# Editing a minibinder against a Rhodobacterales helix-turn-helix protein

The target is the helix-turn-helix type 11 domain-containing protein from Rhodobacterales.

Target sequence: MLSTDPRTMNLVALGVAKLSFGSLSTMRRYLGNDLELGLIGFAVVLRTRRDWFEYVQHHGLTDAVIGMINSHKGYTTSIYEIANFTGISRATVRRKMAKLEQLGIVERTREGSWSLIDFQHGEPSRPALMLQEMLRCYITVTQTLEQLLPDEVDQAKALSAKEGAPVAPDALLEDEADDKRKRGQSLD

Starting binder: MTFYQFLYMILQFFRLLIMYLIDKTKSKKKKEFLKDLYFKTVFWMKVVKQFGNIYDGNFDDFFD

A model of the two together, with the target as the first chain:
């Protein structure tokens, strides 16, 4: 799939570094020095949603599938599972999960497991603002990598054309005014 | 956790976030952009997994 020649490997390593740095920089700005809290929070999201990628793979990326997935509250997780997933000690994970519970991001179930709280129905929060900024960084890095890996861009554009209209560059900038309105309406 | 494992986790997270935003977005143009971004994210996950397995013998074990 991906070439192992030195140029391609160097460009991928650069992209990996830029995305990692952008993500960590954003997390540090919003979470301060408690990056483990953020990492544990991301792990909870991933473990409680762990079957969704395979489900979409089998059933397609359709509005019906996406709607059904996003209405599902997800699986529960445990301190042990998160510690194993992240490589962070169980004692630290336990402490940070309690802090995430204080922040209203996770909740303990009757059975002693942990589940993710759906906070999208509330007011804009610092976690939501952090995620928006991280996504913006991701889009920027993705655009840079597309310029540096043109064969992969051509492949991605061909896949877009088969699924309908290709994504035009101006589609990335079309609704800066609408972003504020969509954030208010998405809470509906 | 290695550099490649961290990035793979972040890309998995972005994949979930993109699916959420597709559901909440009313603009047809933004929805199509997000669907395209989803497939690009899947592609970059495969790339990162390939490089992670080259440089990190435990990469798949971490995510299994």
């Amino acid at each position: 799939m991906l070439s192992t020649d030195p140029r391609t490997m160097n460009l991928v390593a650069l992209g990996v570094a830029k995305l990692s740095f952008g993500s960590l920089s954003t997390m540090r700005r919003y979470l301060g020095n408690d990056l483990e809290l953020g990492l544990i929070g991301f792990a909870v999201v991933l473990r409680t949603r762990r079957d969704w990628f395979e489900y979409v793979q089998h059933h397609g990326l359709t509005d019906a599938v996406i709607g059904m997935i996003n209405s599902h509250k997800g699986y529960t997780t445990s301190i042990y599972e998160i510690a194993n997933f992240t490589g962070i000690s169980r004692a630290t994970v336990r402490r940070k999960m309690a802090k995430l519970e204080q922040l209203g991001i996770v909740e303990r179930t009757r059975e002693g497991s942990w589940s993710l709280i759906d906070f999208q129905h509330g007011e804009p929060s610092r976690p939501a603002l952090m995620l928006q900024e991280m996504l913006r960084c991701y889009i920027t890095v993705t655009q840079t990598l597309e310029q540096l890996l043109p064969d992969e861009v051509d492949q991605a554009k061909a896949l877009s054309a088969k699924e309908g209209a290709p994504v035009a560059p101006d589609a990335l900038l079309e609704d800066e005014a609408d972003d504020k309105r969509k954030r208010g309406q998405s809470l509906d | 956790m290695t550099f490649y494992q961290f990035l793979y986790m972040i890309l998995q997270f972005f994949r979930l976030l993109i699916m959420y935003l597709i559901d909440k977005t009313k603009s047809k143009k933004k929805k199509e952009f997000l669907k395209d971004l989803y497939f690009k994210t899947v592609f970059w996950m495969k790339v990162v997994k390939q490089f992670g397995n080259i440089y990190d013998g435990n990469f798949d074990d971490f995510f299994d």

All structures and binding effects described here are computed predictions, not measurements.

## Trial 1: F13V, M19S, D23V

In this model, F13V, M19S and D23V appear to leave binding about the same. Valine 13 keeps target F42 and trades V45 and L131 for L46. Serine 19 gives up target W52 and F53 but retains the backbone hydrogen bond to N70. The binder shifts, and the starting design stays.

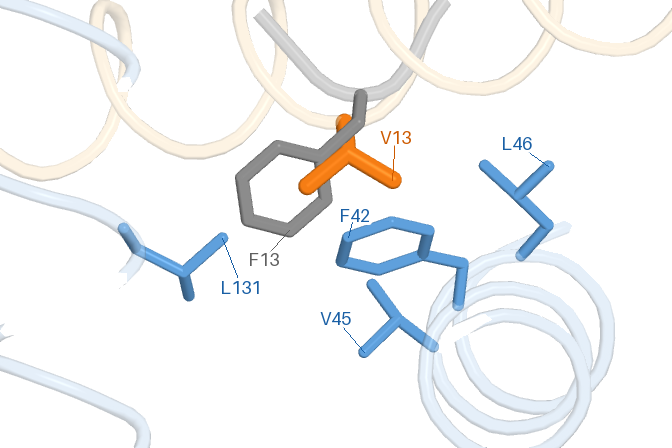
F13V near target F42, V45, L46 and L131, with the old side chain gray, the new one orange and target residues blue. Dashes in these pictures mark polar contacts in a single prediction; some don't hold up in repeat predictions, and the text doesn't count them.

## Trial 2: K26D, F33I, V47W

According to the prediction, K26D, F33I and V47W make little difference. Position 26 has no steady target contact either way. Tryptophan 47 adds target S3 and T8, while isoleucine 33 loses I139, so gain and loss may cancel. None is kept.

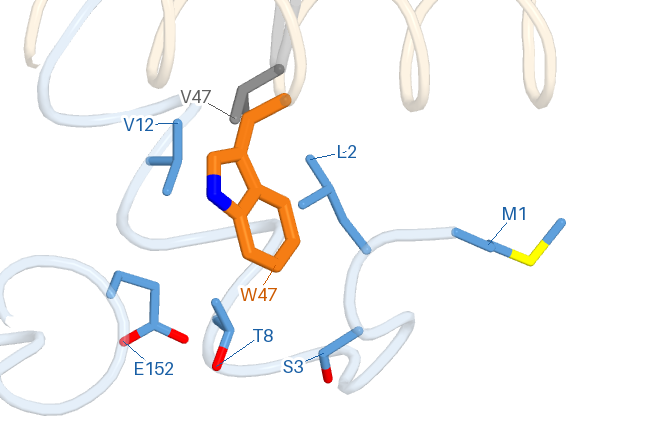
V47W beside target L2, S3, T8 and V12.

## Trial 3: Y20F, Y38V

Relative to the running best, Y20F and Y38V weaken the predicted interaction. Without its hydroxyl, residue 20 loses the hydrogen bond to target Q120, and the shorter valine 38 no longer reaches target V56. Either could contribute, and both are dropped.

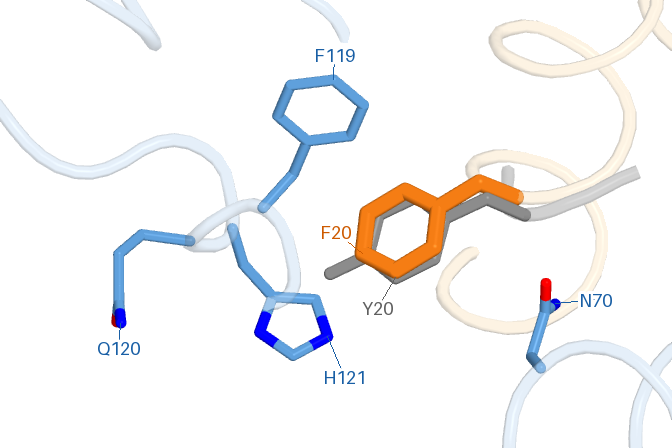
Y20F near target N70, F119 and Q120.

## Trial 4: L17Y, M19F, Y38N

The short version for L17Y, M19F and Y38N: likely better binding. Phenylalanine 19 leaves target W52 and F53 for V56, L61, I66 and I69, an aliphatic patch that should suit a nonpolar ring. Tyrosine 17 adds target F119 and L131, while asparagine 38 keeps only L61. The credit cannot be divided, and all three enter the running best.

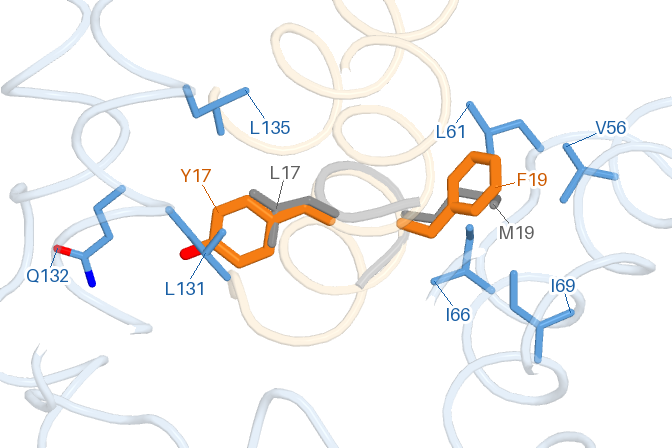
M19F and L17Y among target V56, L61, I66, I69, L131 and L135.

## Trial 5: F13D, L21F

Judged against the running best, the F13D, L21F variant has a looser predicted hold. Aspartate 13 loses target F119 and L131 and puts a carboxylate against F42, V45 and L46. Valine was tolerated here, so I suspect the cost of burying charge. Phenylalanine 21 packs more fully on target L135, but neither edit stays.

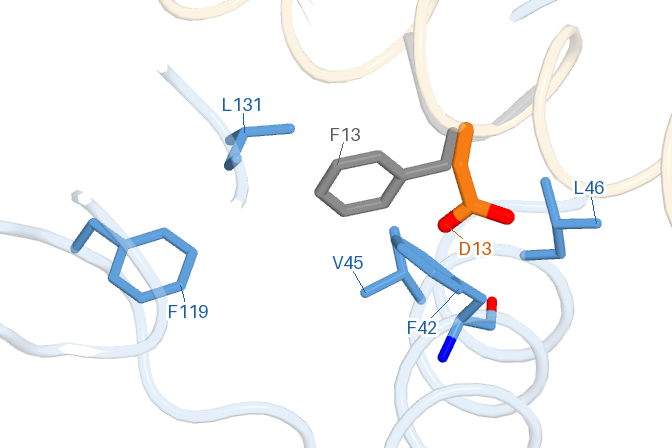
F13D among target F42, V45, L46, F119 and L131.

## Trial 6: Y17L, F19I, F39Y

In this model, Y17L, F19I and F39Y appear to worsen binding. Isoleucine 19 keeps only I66 of the target's aliphatic patch, leucine 17 loses target F119 and L131, and residue 39 moves from target L61 to S160. Thinner hydrophobic packing is a plausible cause. The running best stands.

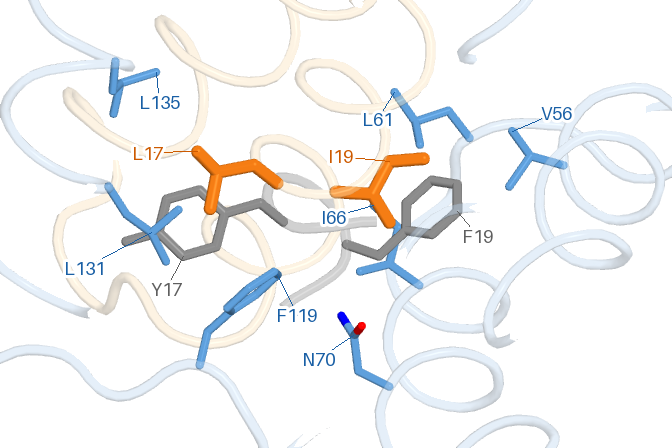
F19I and Y17L near target V56, L61, I66, F119, L131 and L135.

## Trial 7: F6N, Q12M

According to the prediction, F6N and Q12M leave the binder holding about as well. Asparagine 6 abandons target S23, L24 and M27 and only grazes L39, while methionine 12 touches target L46 and F53 as glutamine did. The contacts do not explain why that loss is tolerated. Neither edit is kept.

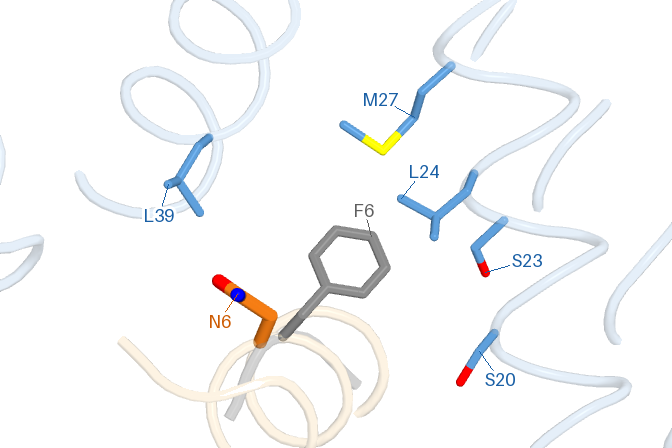
F6N beside target S23, L24, M27 and L39.

## Trial 8: Y17V, N38F, F39Q

Relative to the running best, Y17V, N38F and F39Q make the modelled interaction weaker. Phenylalanine 38 gains target F53, but valine 17 hardly reaches L131 and glutamine 39 only brushes L61 and S160. Losing those rings may outweigh the gain, and the set is discarded.

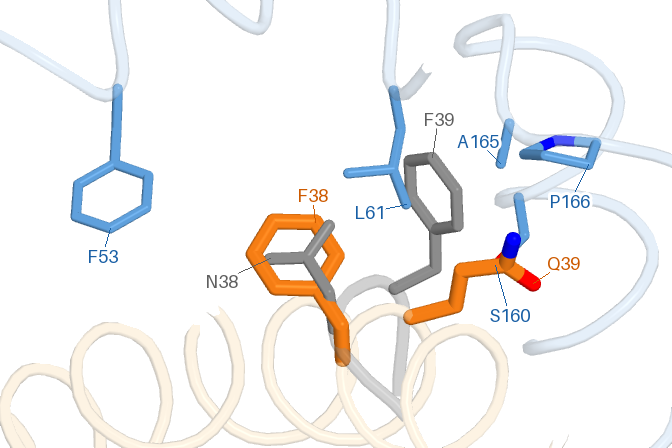
F39Q and N38F near target F53, L61 and S160.

## Trial 9: F19Q, K40F, F51L

The short version for F19Q, K40F and F51L: likely much worse binding. The binder cannot be placed reliably, so there are no new contacts to read. The edits remove the ring on the target's aliphatic patch, the lysine paired with target E146, and the ring on target M9, V12 and A13. None goes forward.

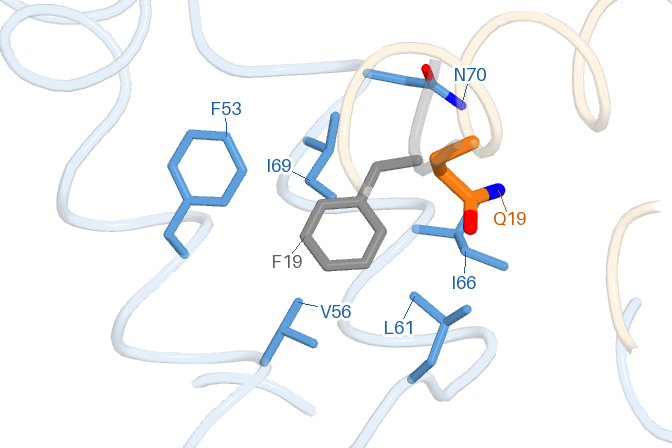
The site of F19Q, with target V56, L61, I66, I69 and N70.

## Trial 10: N38Y, F51L

Judged against the running best, the N38Y, F51L variant has a firmer predicted hold. The restored tyrosine 38 packs on target L61 as asparagine did, and leucine 51 keeps target M9 and A13 but loses V12. These contacts do not explain the gain, though packing also rearranges along the binder's first helix. Both edits are kept, suggesting that F51L alone did not sink trial 9.

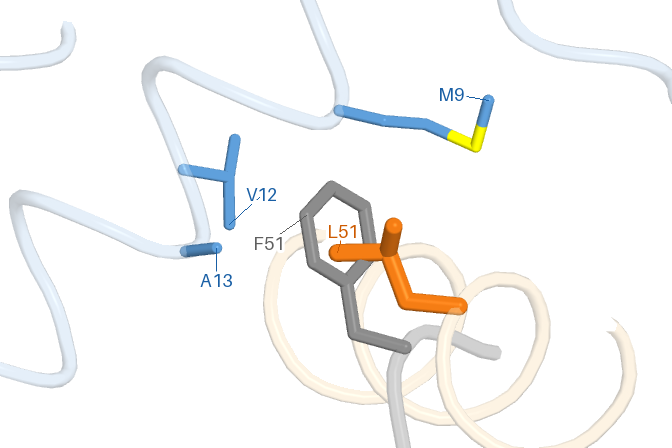
F51L against target M9, V12 and A13.

## Trial 11: F19M, Y20L, L37W

In this model, F19M, Y20L and L37W appear to impair binding. Methionine 19 still covers the target's aliphatic patch, and tryptophan 37 adds target I139 and Q143. Leucine 20, however, loses tyrosine's hydrogen bonds to target D118 and the Q120 and H121 backbone. That is my main suspect, although the whole binder shifts. Nothing is kept.

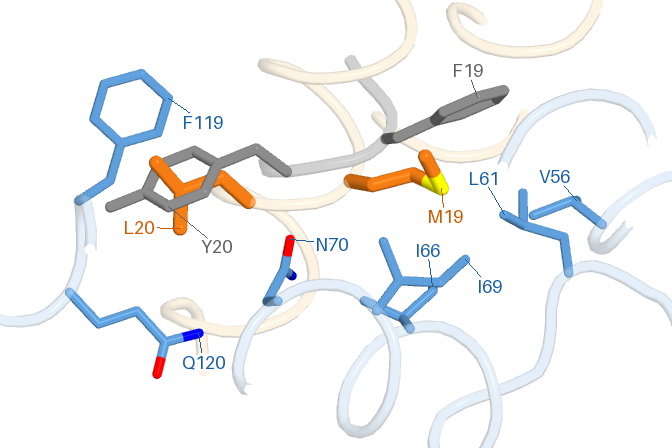
F19M and Y20L near target V56, L61, I66, I69, F119 and Q120.

## Trial 12: L11V, V47D

According to the prediction, L11V and V47D make the binder far worse at holding the target. Valine 11 falls short of target V16, and aspartate 47 loses target M9 and sets a charge against V12. Tryptophan was tolerated at 47, so this site may need nonpolar character more than a particular size. Both edits are dropped.

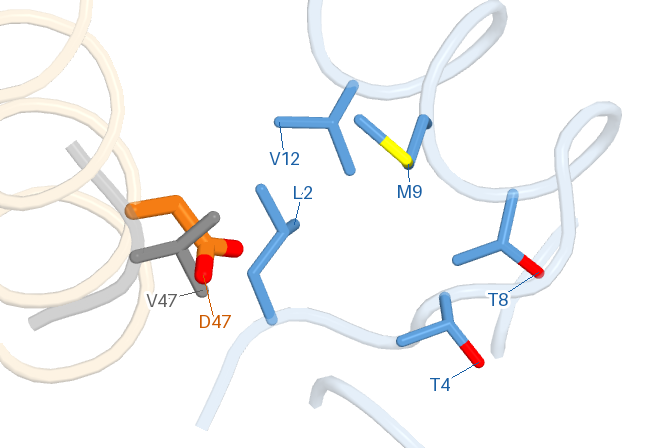
V47D beside target T4, T8, M9 and V12.

## Trial 13: L7R, Y17L, F39Y

Relative to the running best, L7R, Y17L and F39Y strengthen the predicted interaction. Arginine 7 preserves packing on target V16 and A17 and adds a hydrogen bond to the A13 backbone. Tyrosine 39 bonds to the target's L61 backbone, while leucine 17 nearly loses contact. Elsewhere, binder R15 gains a salt bridge with target D51.

All three are kept. Y17L and F39Y also appeared in trial 6, which casts suspicion on F19I there, although the background differs.

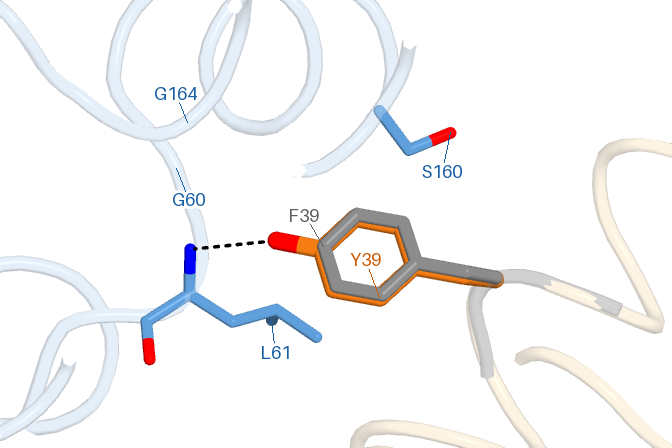
F39Y near target G60, L61 and S160.

## Trial 14: F6W, Y20Q, L37H

The short version for F6W, Y20Q and L37H: likely much poorer binding. Glutamine 20 loses the hydrogen bonds to target D118 and the F119 backbone. Tryptophan 6 leaves target S20 and L24 for L39, and histidine 37 brings a polar ring against target Y138 and I139. Replacing binder Y20 again accompanies a loss, though never in isolation. The running best stands.

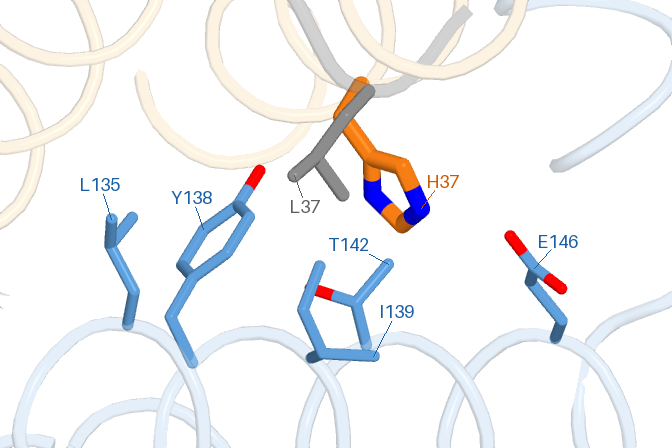
L37H beside target Y138, I139 and T142.

## Trial 15: K31P, Y38K

Judged against the running best, the K31P, Y38K variant has a far looser predicted hold. Proline 31 removes the salt bridge to target D63 and may distort the binder's second helix. Lysine 38 pairs with target E163 but loses V56 and the hydrogen bond to D51. The binder shifts, and neither edit stays.

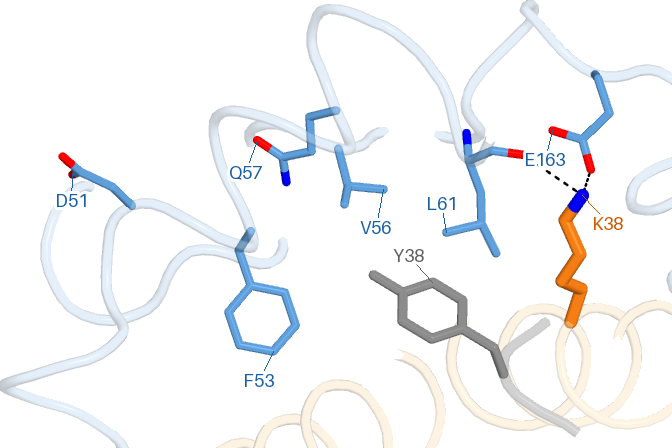
Y38K among target D51, V56, L61 and E163.

## Trial 16: F14V, V42W, F43A

In this model, F14V, V42W and F43A appear to leave binding much worse. Valine 14 keeps target Y138 but loses L19, M134 and L135, probably leaving hydrophobic space unfilled. Alanine 43 loses target E152 and V153, and tryptophan 42 trades target F53 for S160. All are discarded.

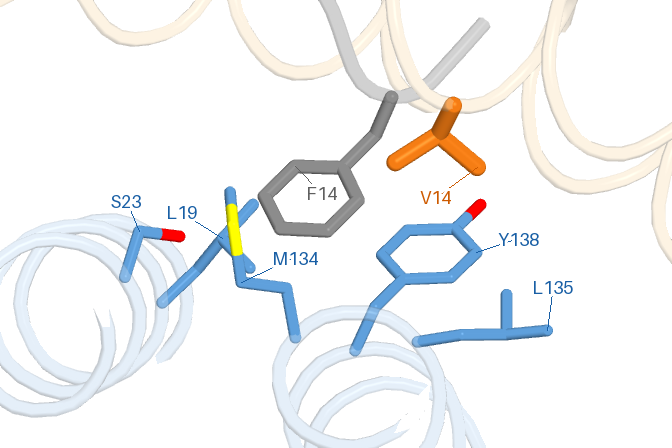
F14V among target L19, M134, L135 and Y138.

## Trial 17: F19L, K24A, I54L

According to the prediction, F19L, K24A and I54L leave the hold about unchanged. Leucine 19 packs on target V56 and I69, so a ring seems not to be essential. Alanine 24 loses target Q120, and leucine 54 still touches target M9. None is adopted.

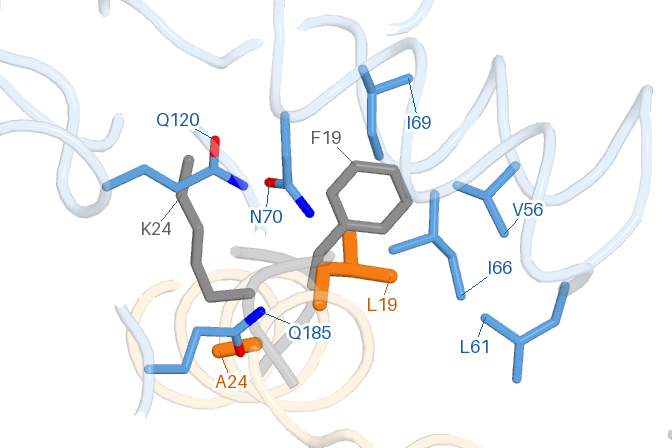
F19L and K24A near target V56, I69, N70 and Q120.

## What this target wants from a binder

The overall best comes from trial 13 and is predicted to bind far better than the start, with a confidently modelled interface. Positions 17 and 38 have reverted, leaving L7R, M19F, F39Y and F51L.

Final binder: MTFYQFRYMILQFFRLLIFYLIDKTKSKKKKEFLKDLYYKTVFWMKVVKQLGNIYDGNFDDFFD

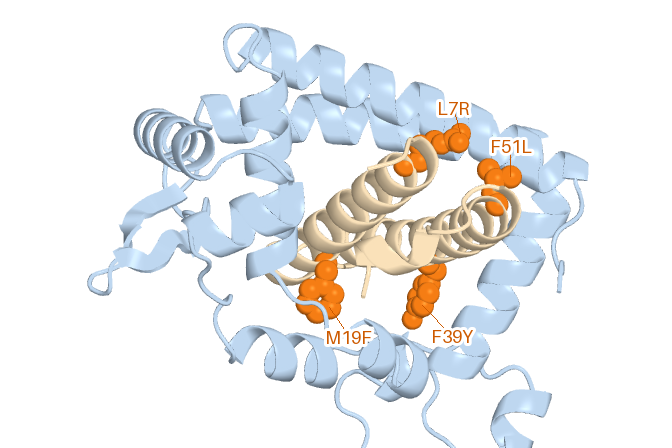
The final complex, target pale blue and binder pale orange, with side chains that differ from the start as orange spheres.

The predictions favor a broad hydrophobic face, though grouped edits make each residue's role an inference. On the binder's first helix, they favor a nonpolar residue at 13 against target F42, a large one at 14 against L19, M134 and Y138, and phenylalanine or leucine at 19 near I69. On the second, binder F43 covers target V153, W44 lies against Y138 and L145, and nonpolar residues at 47 and 51 meet M9.

They also favor side chains that both pack and hydrogen-bond: binder R7 at the target's A13 backbone, Y20 at D118, Y38 at D51 and Y39 at the L61 backbone. Binder R15, K31 and K40 pair with target D51, D63 and E146.

The changes to avoid, judging by the variants predicted to bind worse, are aspartate at binder position 13 or 47, shrinking 11, 14 or 43, replacing Y20, isoleucine or glutamine at 19, and proline at 31 together with lysine at 38.